# Mutating a nanobody against a Streptomyces glutaredoxin domain protein

A tryptophan, flanked by a glycine and a proline, stands out in an alanine-rich site on the target, a glutaredoxin domain-containing protein from Streptomyces. The binder is a nanobody of 119 residues. All structures and binding outcomes described here come from computation, not from measurement.

Target sequence: MLLAGVNSPPIFPRSISALEAQRRSAADGRPVVFWRPGCKYCVRLRIRLGRSARQVHWVNIWRDPAGSAAVRAANDGNETVPTVIVAGWPHTNPDPAWMREQLSRSA

Starting nanobody: QVQLQESGGGLVQPGGSLRLSCAASGFTFSDYYMYWVRQAPEKGLEWVSTISEDGSDTYYKDSVKGRFTVSRDNAKNTLYLQMNSLKPEDAAQYYCARPKEGTFLLQYRGQGTQVTVSS

Here is the predicted structure of the unmutated complex.
């Protein structure tokens, strides 16, 4: 039996498009996280964020070509996830503890 | 070549005011959302404010709402940040920033202007 917060689509907040994430982030300053199904570091980040995951705009790059393109633009052409945009700046596979600190500052 | 140049920083007392300017060139200024971000020593970049292309929508970090006002003059290709009731916590290098086309990566920013609030 898998714990609800470990390994399934229901443990991630509902993904939105990269364009919608851009619009929302421009208005609220909240980070954007690009992720994909099967990404173990994405799962770790999600679990370690706990309830703070609701303060992030999640974009599933497998469902959003613009999201894939944004990740490639941030990673020298590579589709490396998780990639997190904080204050318009990309952070590839950031430390979850650092990420929680950033969320407390951007609110 | 996109160029952004911030100015108007300086030293003020707590409760004082400053008006920052950002001169933009090398792109069609009125086509872009513009951003103010700031960075204190030993800290990461922090979002401050966003303004839409025509200036009709403005957004602020909670801690500056009511004290800061972002505006733009598209005829002069200039972005502004009016900062009132400044606090020591507002001391930082302030940057204006423009996103890369089709993204929200703030790839373009100037060299910044320093705001210092002496207590």
């Amino acid at each position: 039996m898998l714990l609800a917060g470990v390994n399934s689509p229901p443990i991630f907040p509902r993904s939105i498009s990269a364009l919608e994430a851009q619009r929302r982030s421009a208005a609220d300053g909240r980070p954007v996280v690009f992720w994909r199904p099967g990404c173990k570091y994405c799962v770790r980040l999600r679990i370690r964020l706990g309830r703070s995951a609701r303060q992030v705009h999640w974009v599933n790059i497998w469902r959003d070509p613009a999201g894939s393109a944004a990740v490639r633009a941030a990673n020298d052409g590579n589709e490396t996830v998780p990639t997190v945009i904080v204050a318009g700046w990309p952070h590839t596979n950031p430390d979850p503890a650092w990420m929680r600190e950033q969320l407390s500052r951007s609110a | 070549q996109v160029q952004l140049q911030e100015s108007g920083g300086g030293l003020v007392q707590p409760g004082g005011s400053l008006r920052l300017s950002c001169a933009a060139s090398g792109f069609t200024f009125s086509d872009y959302y513009m951003y103010w971000v700031r960075q204190a020593p030993e800290k990461g970049l922090e979002w401050v404010s966003t303004i839409s292309e025509d200036g009709s929508d403005t957004y602020y970090k909670d801690s500056v709402k009511g004290r800061f006002t972002v505006s733009r003059d598209n005829a002069k290709n200039t972005l502004y940040l009016q900062m009132n009731s400044l606090k020591p916590e507002d001391a930082a290098q302030y940057y204006c920033a423009r996103p890369k086309e089709g993204t929200f990566l703030l790839q373009y920013r100037g060299q910044g202007t320093q705001v210092t609030v002496s207590s």

In the starting model, the binder's CDR3 loop places F104 against target Q22, V32, F34 and I85, L105 against target A74 and P90, and L106 against target G88. Binder Y33, Y35, W47, T50 and Y59 gather around target A26 to G29, where a helix ends. Binder G44 and K61, both in the framework, hydrogen bond to target R105. Each design below makes one mutation in the current lead, which at first is this starting nanobody.

1. F104->R is predicted to bind far more weakly than the current lead. The phenylalanine lies on a largely hydrophobic patch formed by target V32, F34 and I85, with Q22 alongside, whereas the arginine design cannot be placed reliably. The likely cost is putting a charge among nonpolar side chains that cannot compensate for it.

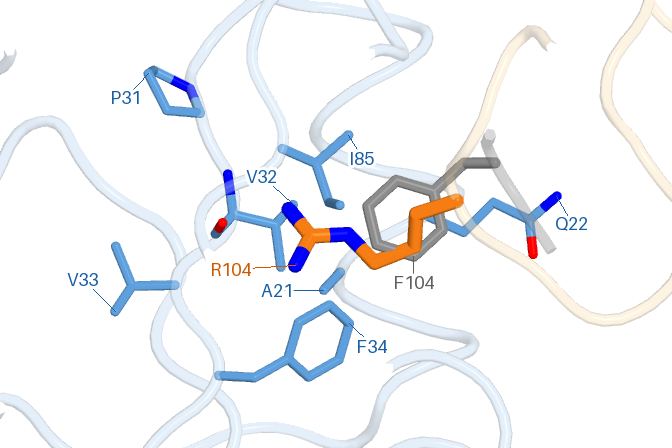
F104->R, laid onto the earlier pose near target Q22, V32, F34 and I85, with the old side chain gray, the new one orange and target residues blue. Throughout, dashed lines are the polar contacts of just the one model drawn; some don't hold up in repeat predictions, and the text doesn't count them.

2. With L106->V, the nanobody is predicted to bind much worse. The leucine rests against target G88, and their backbones share a hydrogen bond; with valine, no dependable binding mode emerges. Valine has the same backbone groups, but it is shorter and branches at the beta carbon, which may disturb the loop shape that this bond requires.

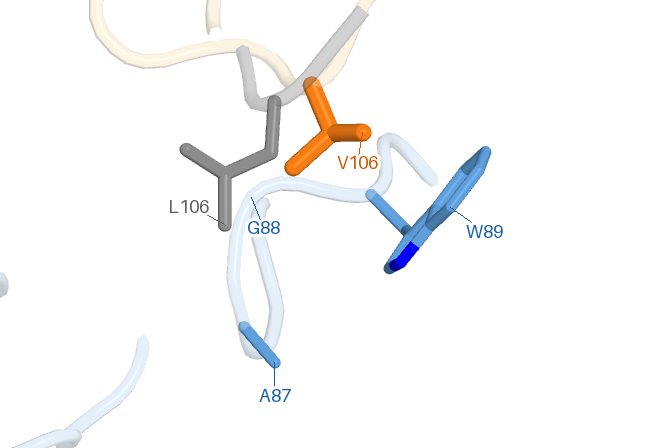
L106->V beside target A87, G88 and W89.

3. The T50->Q design is predicted to bind far more weakly. This CDR2 threonine touches target A26 and hydrogen bonds to its backbone, while the glutamine design has no well-defined position. Glutamine can also donate a hydrogen bond, but it is probably too long for such a close approach to the helix end.

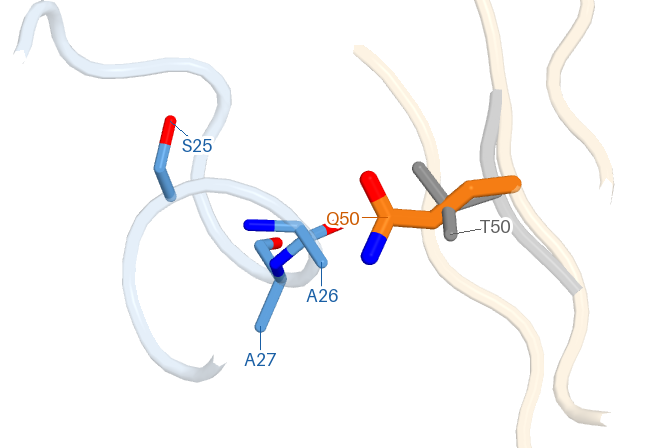
T50->Q, overlaid on the earlier pose, with target S25, A26 and A27.

4. Y59->Q gives a design predicted to bind much worse. The CDR2 tyrosine lies against target A27, and replacing it leaves the arrangement of the complex uncertain. A broad, rigid ring plausibly covers a small alanine better than a flexible polar chain can.

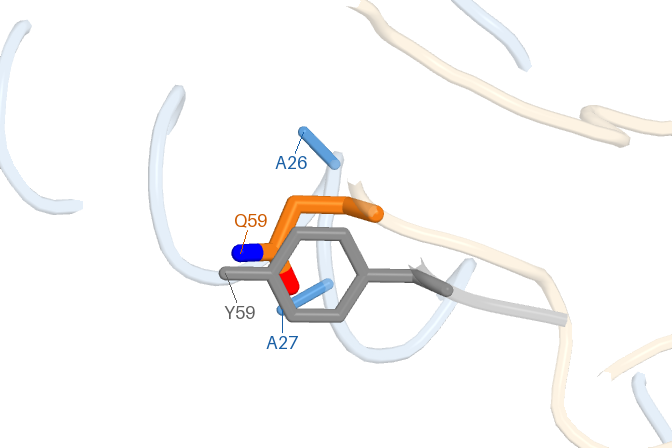
Y59->Q next to target A26 and A27.

5. F104->L is predicted to bind more tightly, and this design becomes the current lead. Leucine meets the same target residues as phenylalanine: Q22, V32, F34 and I85. The patch therefore does not seem to require an aromatic ring. The unchanged contacts do not explain the gain, though a smaller hydrophobic side chain may fit more easily.

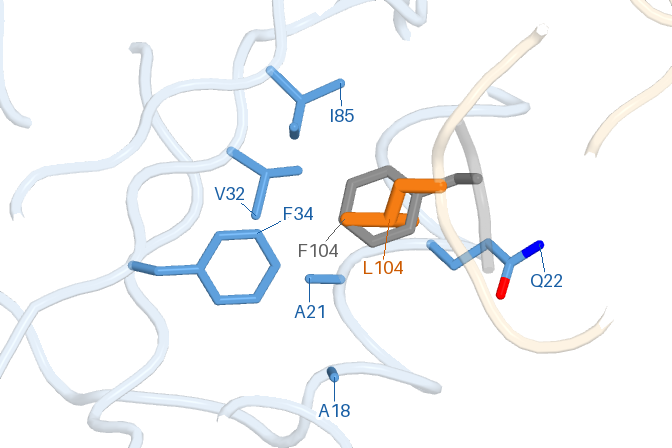
F104->L among target Q22, V32, F34 and I85.

6. Made with L104 in place, Y59->L is predicted to bind far more weakly. The ring that covers target A27 is gone, and the model finds no convincing placement. Because leucine is nonpolar, this suggests that hydrophobicity alone cannot replace the shape or reach of tyrosine.

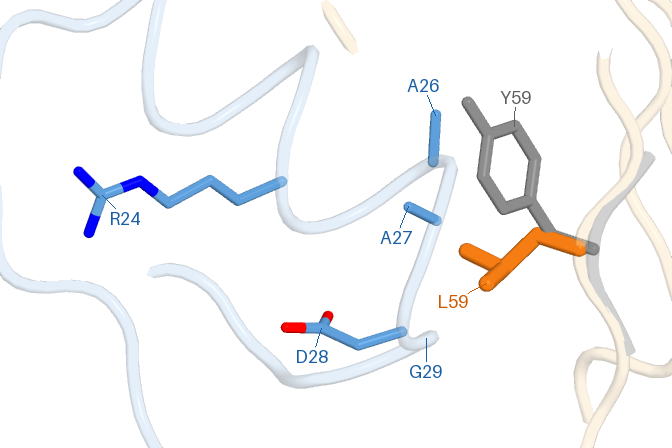
Y59->L, superimposed on the earlier pose, near target A26, A27 and D28.

7. The L104->N design is predicted to bind much worse. Leucine contacts target Q22, V32, F34 and I85, but the asparagine design yields no trustworthy complex. The two side chains are similar in size, so polarity is the likely cause: an amide would give up water here and find few hydrogen bond partners in return.

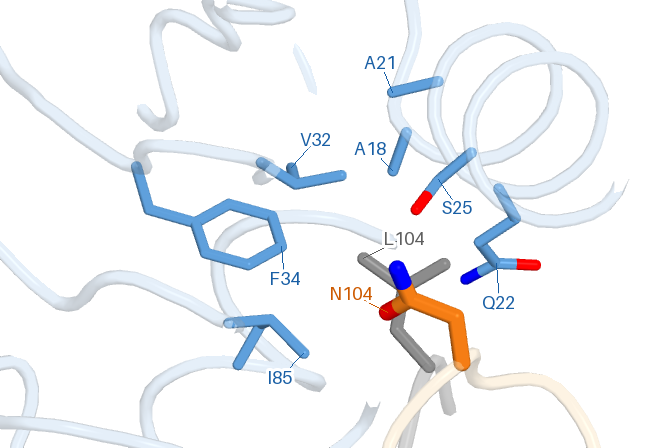
L104->N facing target Q22, V32, F34 and I85.

8. L105->V leaves predicted binding about the same, and the current lead keeps its leucine. Valine still touches target P90 but no longer reaches A74, and a contact between binder R109 and target W89 also disappears. In this arrangement, those lost contacts appear to contribute little.

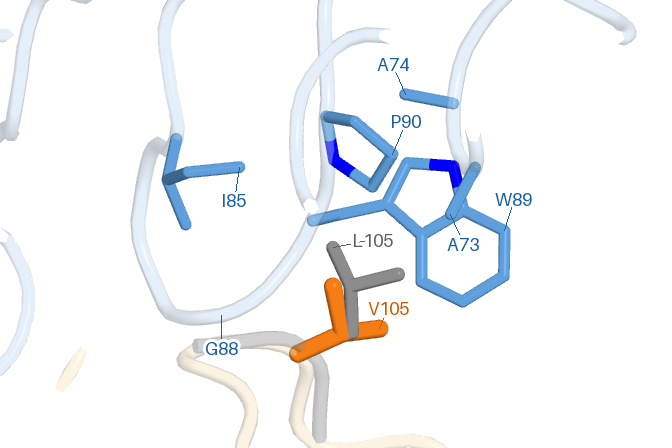
L105->V with target A74, W89 and P90.

9. With Y59->V, the nanobody is predicted to bind far more weakly. Tyrosine sits against target A27, whereas the valine design cannot be docked with confidence. Valine is shorter than either glutamine or leucine, and the result fits the idea that this contact needs a large, flat side chain.

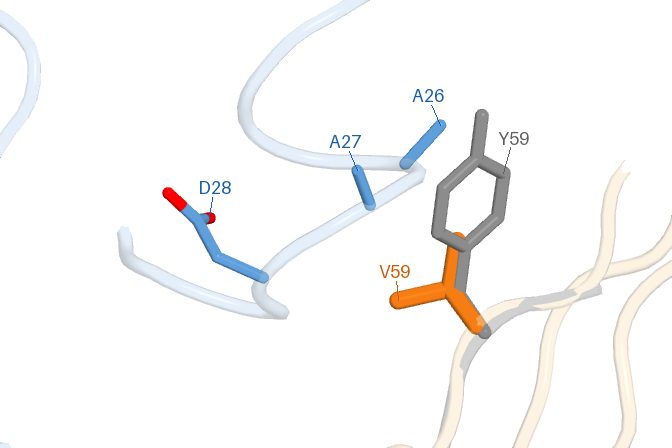
Y59->V, placed on the earlier pose, beside target A26, A27 and D28.

10. L106->I is predicted to bind much worse. Leucine's packing and backbone hydrogen bond with target G88 give way to an unresolved binding mode. Isoleucine matches leucine in size and is similarly hydrophobic, which points to shape. Like valine, it branches next to the backbone, where the extra bulk may hinder pairing with the target glycine.

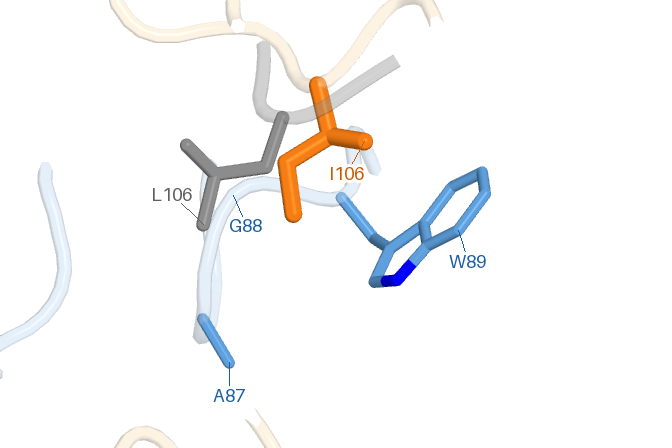
L106->I alongside target A87, G88 and W89.

11. L104->Y gives a design predicted to bind far more weakly. Leucine occupies the patch of target Q22, V32, F34 and I85, and no reliable fit is found for tyrosine. Since phenylalanine is accommodated here, the added hydroxyl is the probable problem, through either crowding or burial of a polar group.

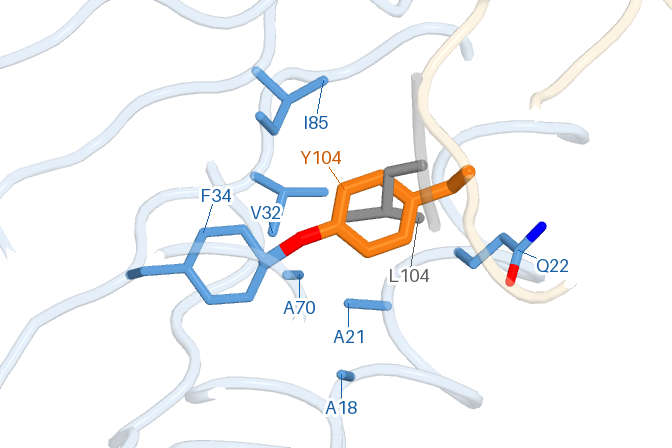
L104->Y near target Q22, V32, F34 and I85.

12. The Q107->L design is predicted to bind far more tightly and becomes the current lead, carrying L104 with it. Glutamine has no steady target contact, but leucine lies against target G88 and forms the backbone hydrogen bond previously made by binder L106. The neighboring CDR3 residues also move along by one place. Binder L106 now covers target A73, A74, I85 and P90, and binder L105 takes over target Q22, V32, F34 and I85. Binder L104 leaves the hydrophobic patch for target A18 and L19, while still touching Q22. Binder T103 loses its backbone hydrogen bond to target Q22, and binder E46 gains a salt bridge with target R105. The benefit probably comes from this whole shift in register, which lets four consecutive leucines lie on the target.

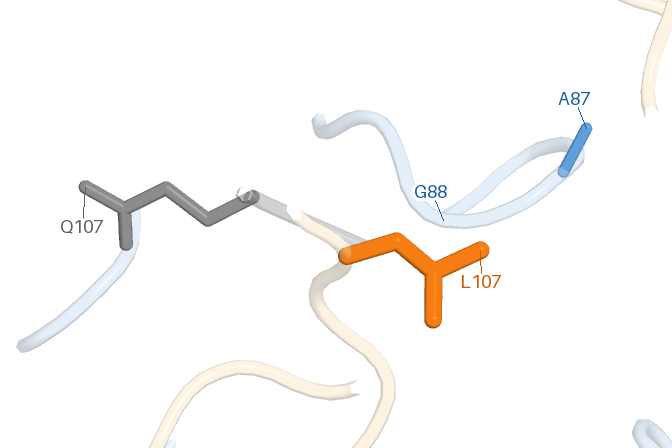
Q107->L beside target A87 and G88.

13. T50->E is predicted to bind much worse than the current lead. Threonine still touches target A26 and hydrogen bonds to its backbone, while the glutamate design has no credible placement. Glutamate shares the length of glutamine, so crowding may explain both results. When charged, it also cannot donate a hydrogen bond to a backbone carbonyl.

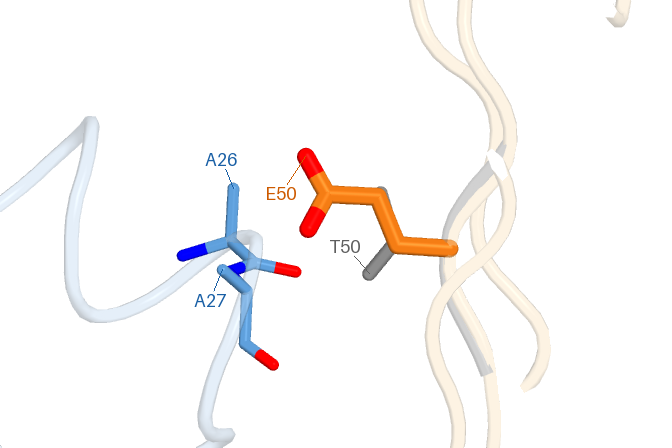
T50->E, laid over the earlier pose, with target A26 and A27.

14. Y59->V, now made alongside L107, is predicted to bind far more weakly. Tyrosine still covers target A27 in the current lead, and valine again leaves the complex poorly defined. The rearranged CDR3 does not appear to make up for losing this ring.

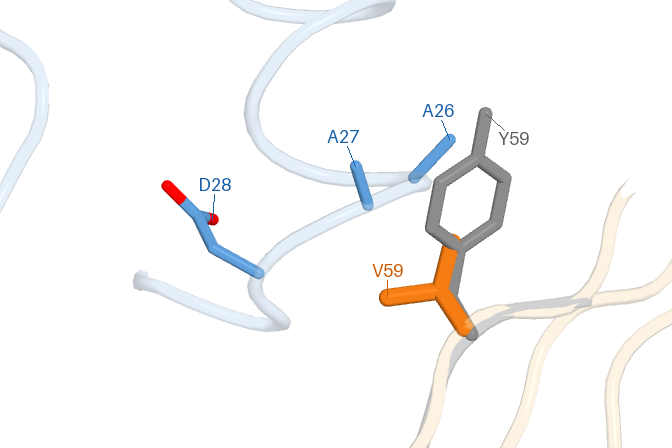
Y59->V, overlaid on the earlier pose, near target A26, A27 and D28.

15. With L104->G, the nanobody is predicted to bind about as well, so the current lead is retained. Leucine contacts target A18, L19 and Q22, whereas glycine only grazes Q22, and binder L106 loses target A73 and A74. In exchange, binder T103 settles against target A18 and A66, and binder Y35 hydrogen bonds to target Q22. These gains may offset the losses. Position 104 probably also matters less now that binder L105 fills the hydrophobic patch.

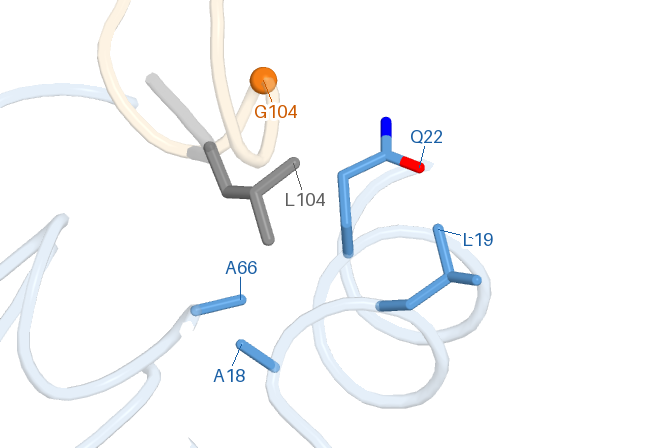
L104->G with target A18, L19, Q22 and A66.

16. L107->T is predicted to bind worse and is not kept. Threonine makes no lasting target contact, giving up the packing and backbone hydrogen bond with target G88. Binder L104 returns from target A18 and L19 to V32 and F34, binder T103 regains its hydrogen bond to target Q22, and binder L105 stops packing against that glutamine. The loop seems to slip back toward its original register, suggesting that leucine at 107 holds the shifted arrangement in a way that polar threonine and glutamine do not.

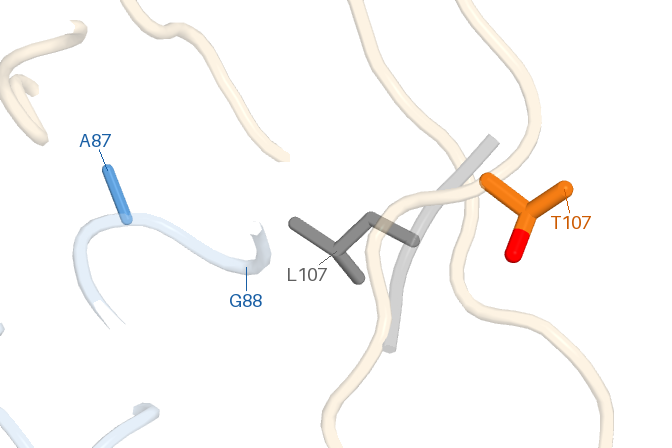
L107->T next to target A87 and G88.

The best design overall is design 12, which combines F104->L with Q107->L. It is predicted to bind far more tightly than the starting nanobody, and its interface is modelled with confidence.

Final nanobody: QVQLQESGGGLVQPGGSLRLSCAASGFTFSDYYMYWVRQAPEKGLEWVSTISEDGSDTYYKDSVKGRFTVSRDNAKNTLYLQMNSLKPEDAAQYYCARPKEGTLLLLYRGQGTQVTVSS

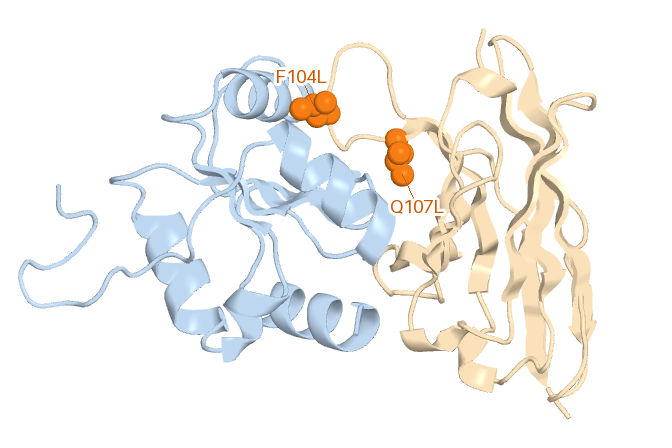
The whole final complex, with the target pale blue, the binder pale orange and the side chains from F104->L and Q107->L as orange spheres.

Against this target, the predictions favor a run of leucines in CDR3. Binder L107 pairs backbone to backbone with target G88, binder L106 covers target A73, A74, I85 and P90, and binder L105 fills the patch of target V32, F34 and I85. Whichever residue faces that patch is best kept nonpolar: when position 104 lies there, leucine is preferred to phenylalanine, and arginine, asparagine and tyrosine are strongly disfavored. Once the loop shifts, position 104 tolerates glycine. The predictions also argue against threonine or glutamine at 107, and against beta-branched residues at 106, although the latter are tested only in the original register.

At the end of the target helix, the predictions favor keeping the short hydrogen bond donor T50 against target A26 and the aromatic Y59 against target A27. Longer polar or acidic side chains at 50, and smaller nonaromatic ones at 59, are best avoided. Binder Y35 and W47 complete this part of the modelled interface, while binder L45 rests on target W89, and binder K43 and E46 form salt bridges with target E101 and R105, respectively. These supporting positions are not mutated here, so their individual contributions remain untested.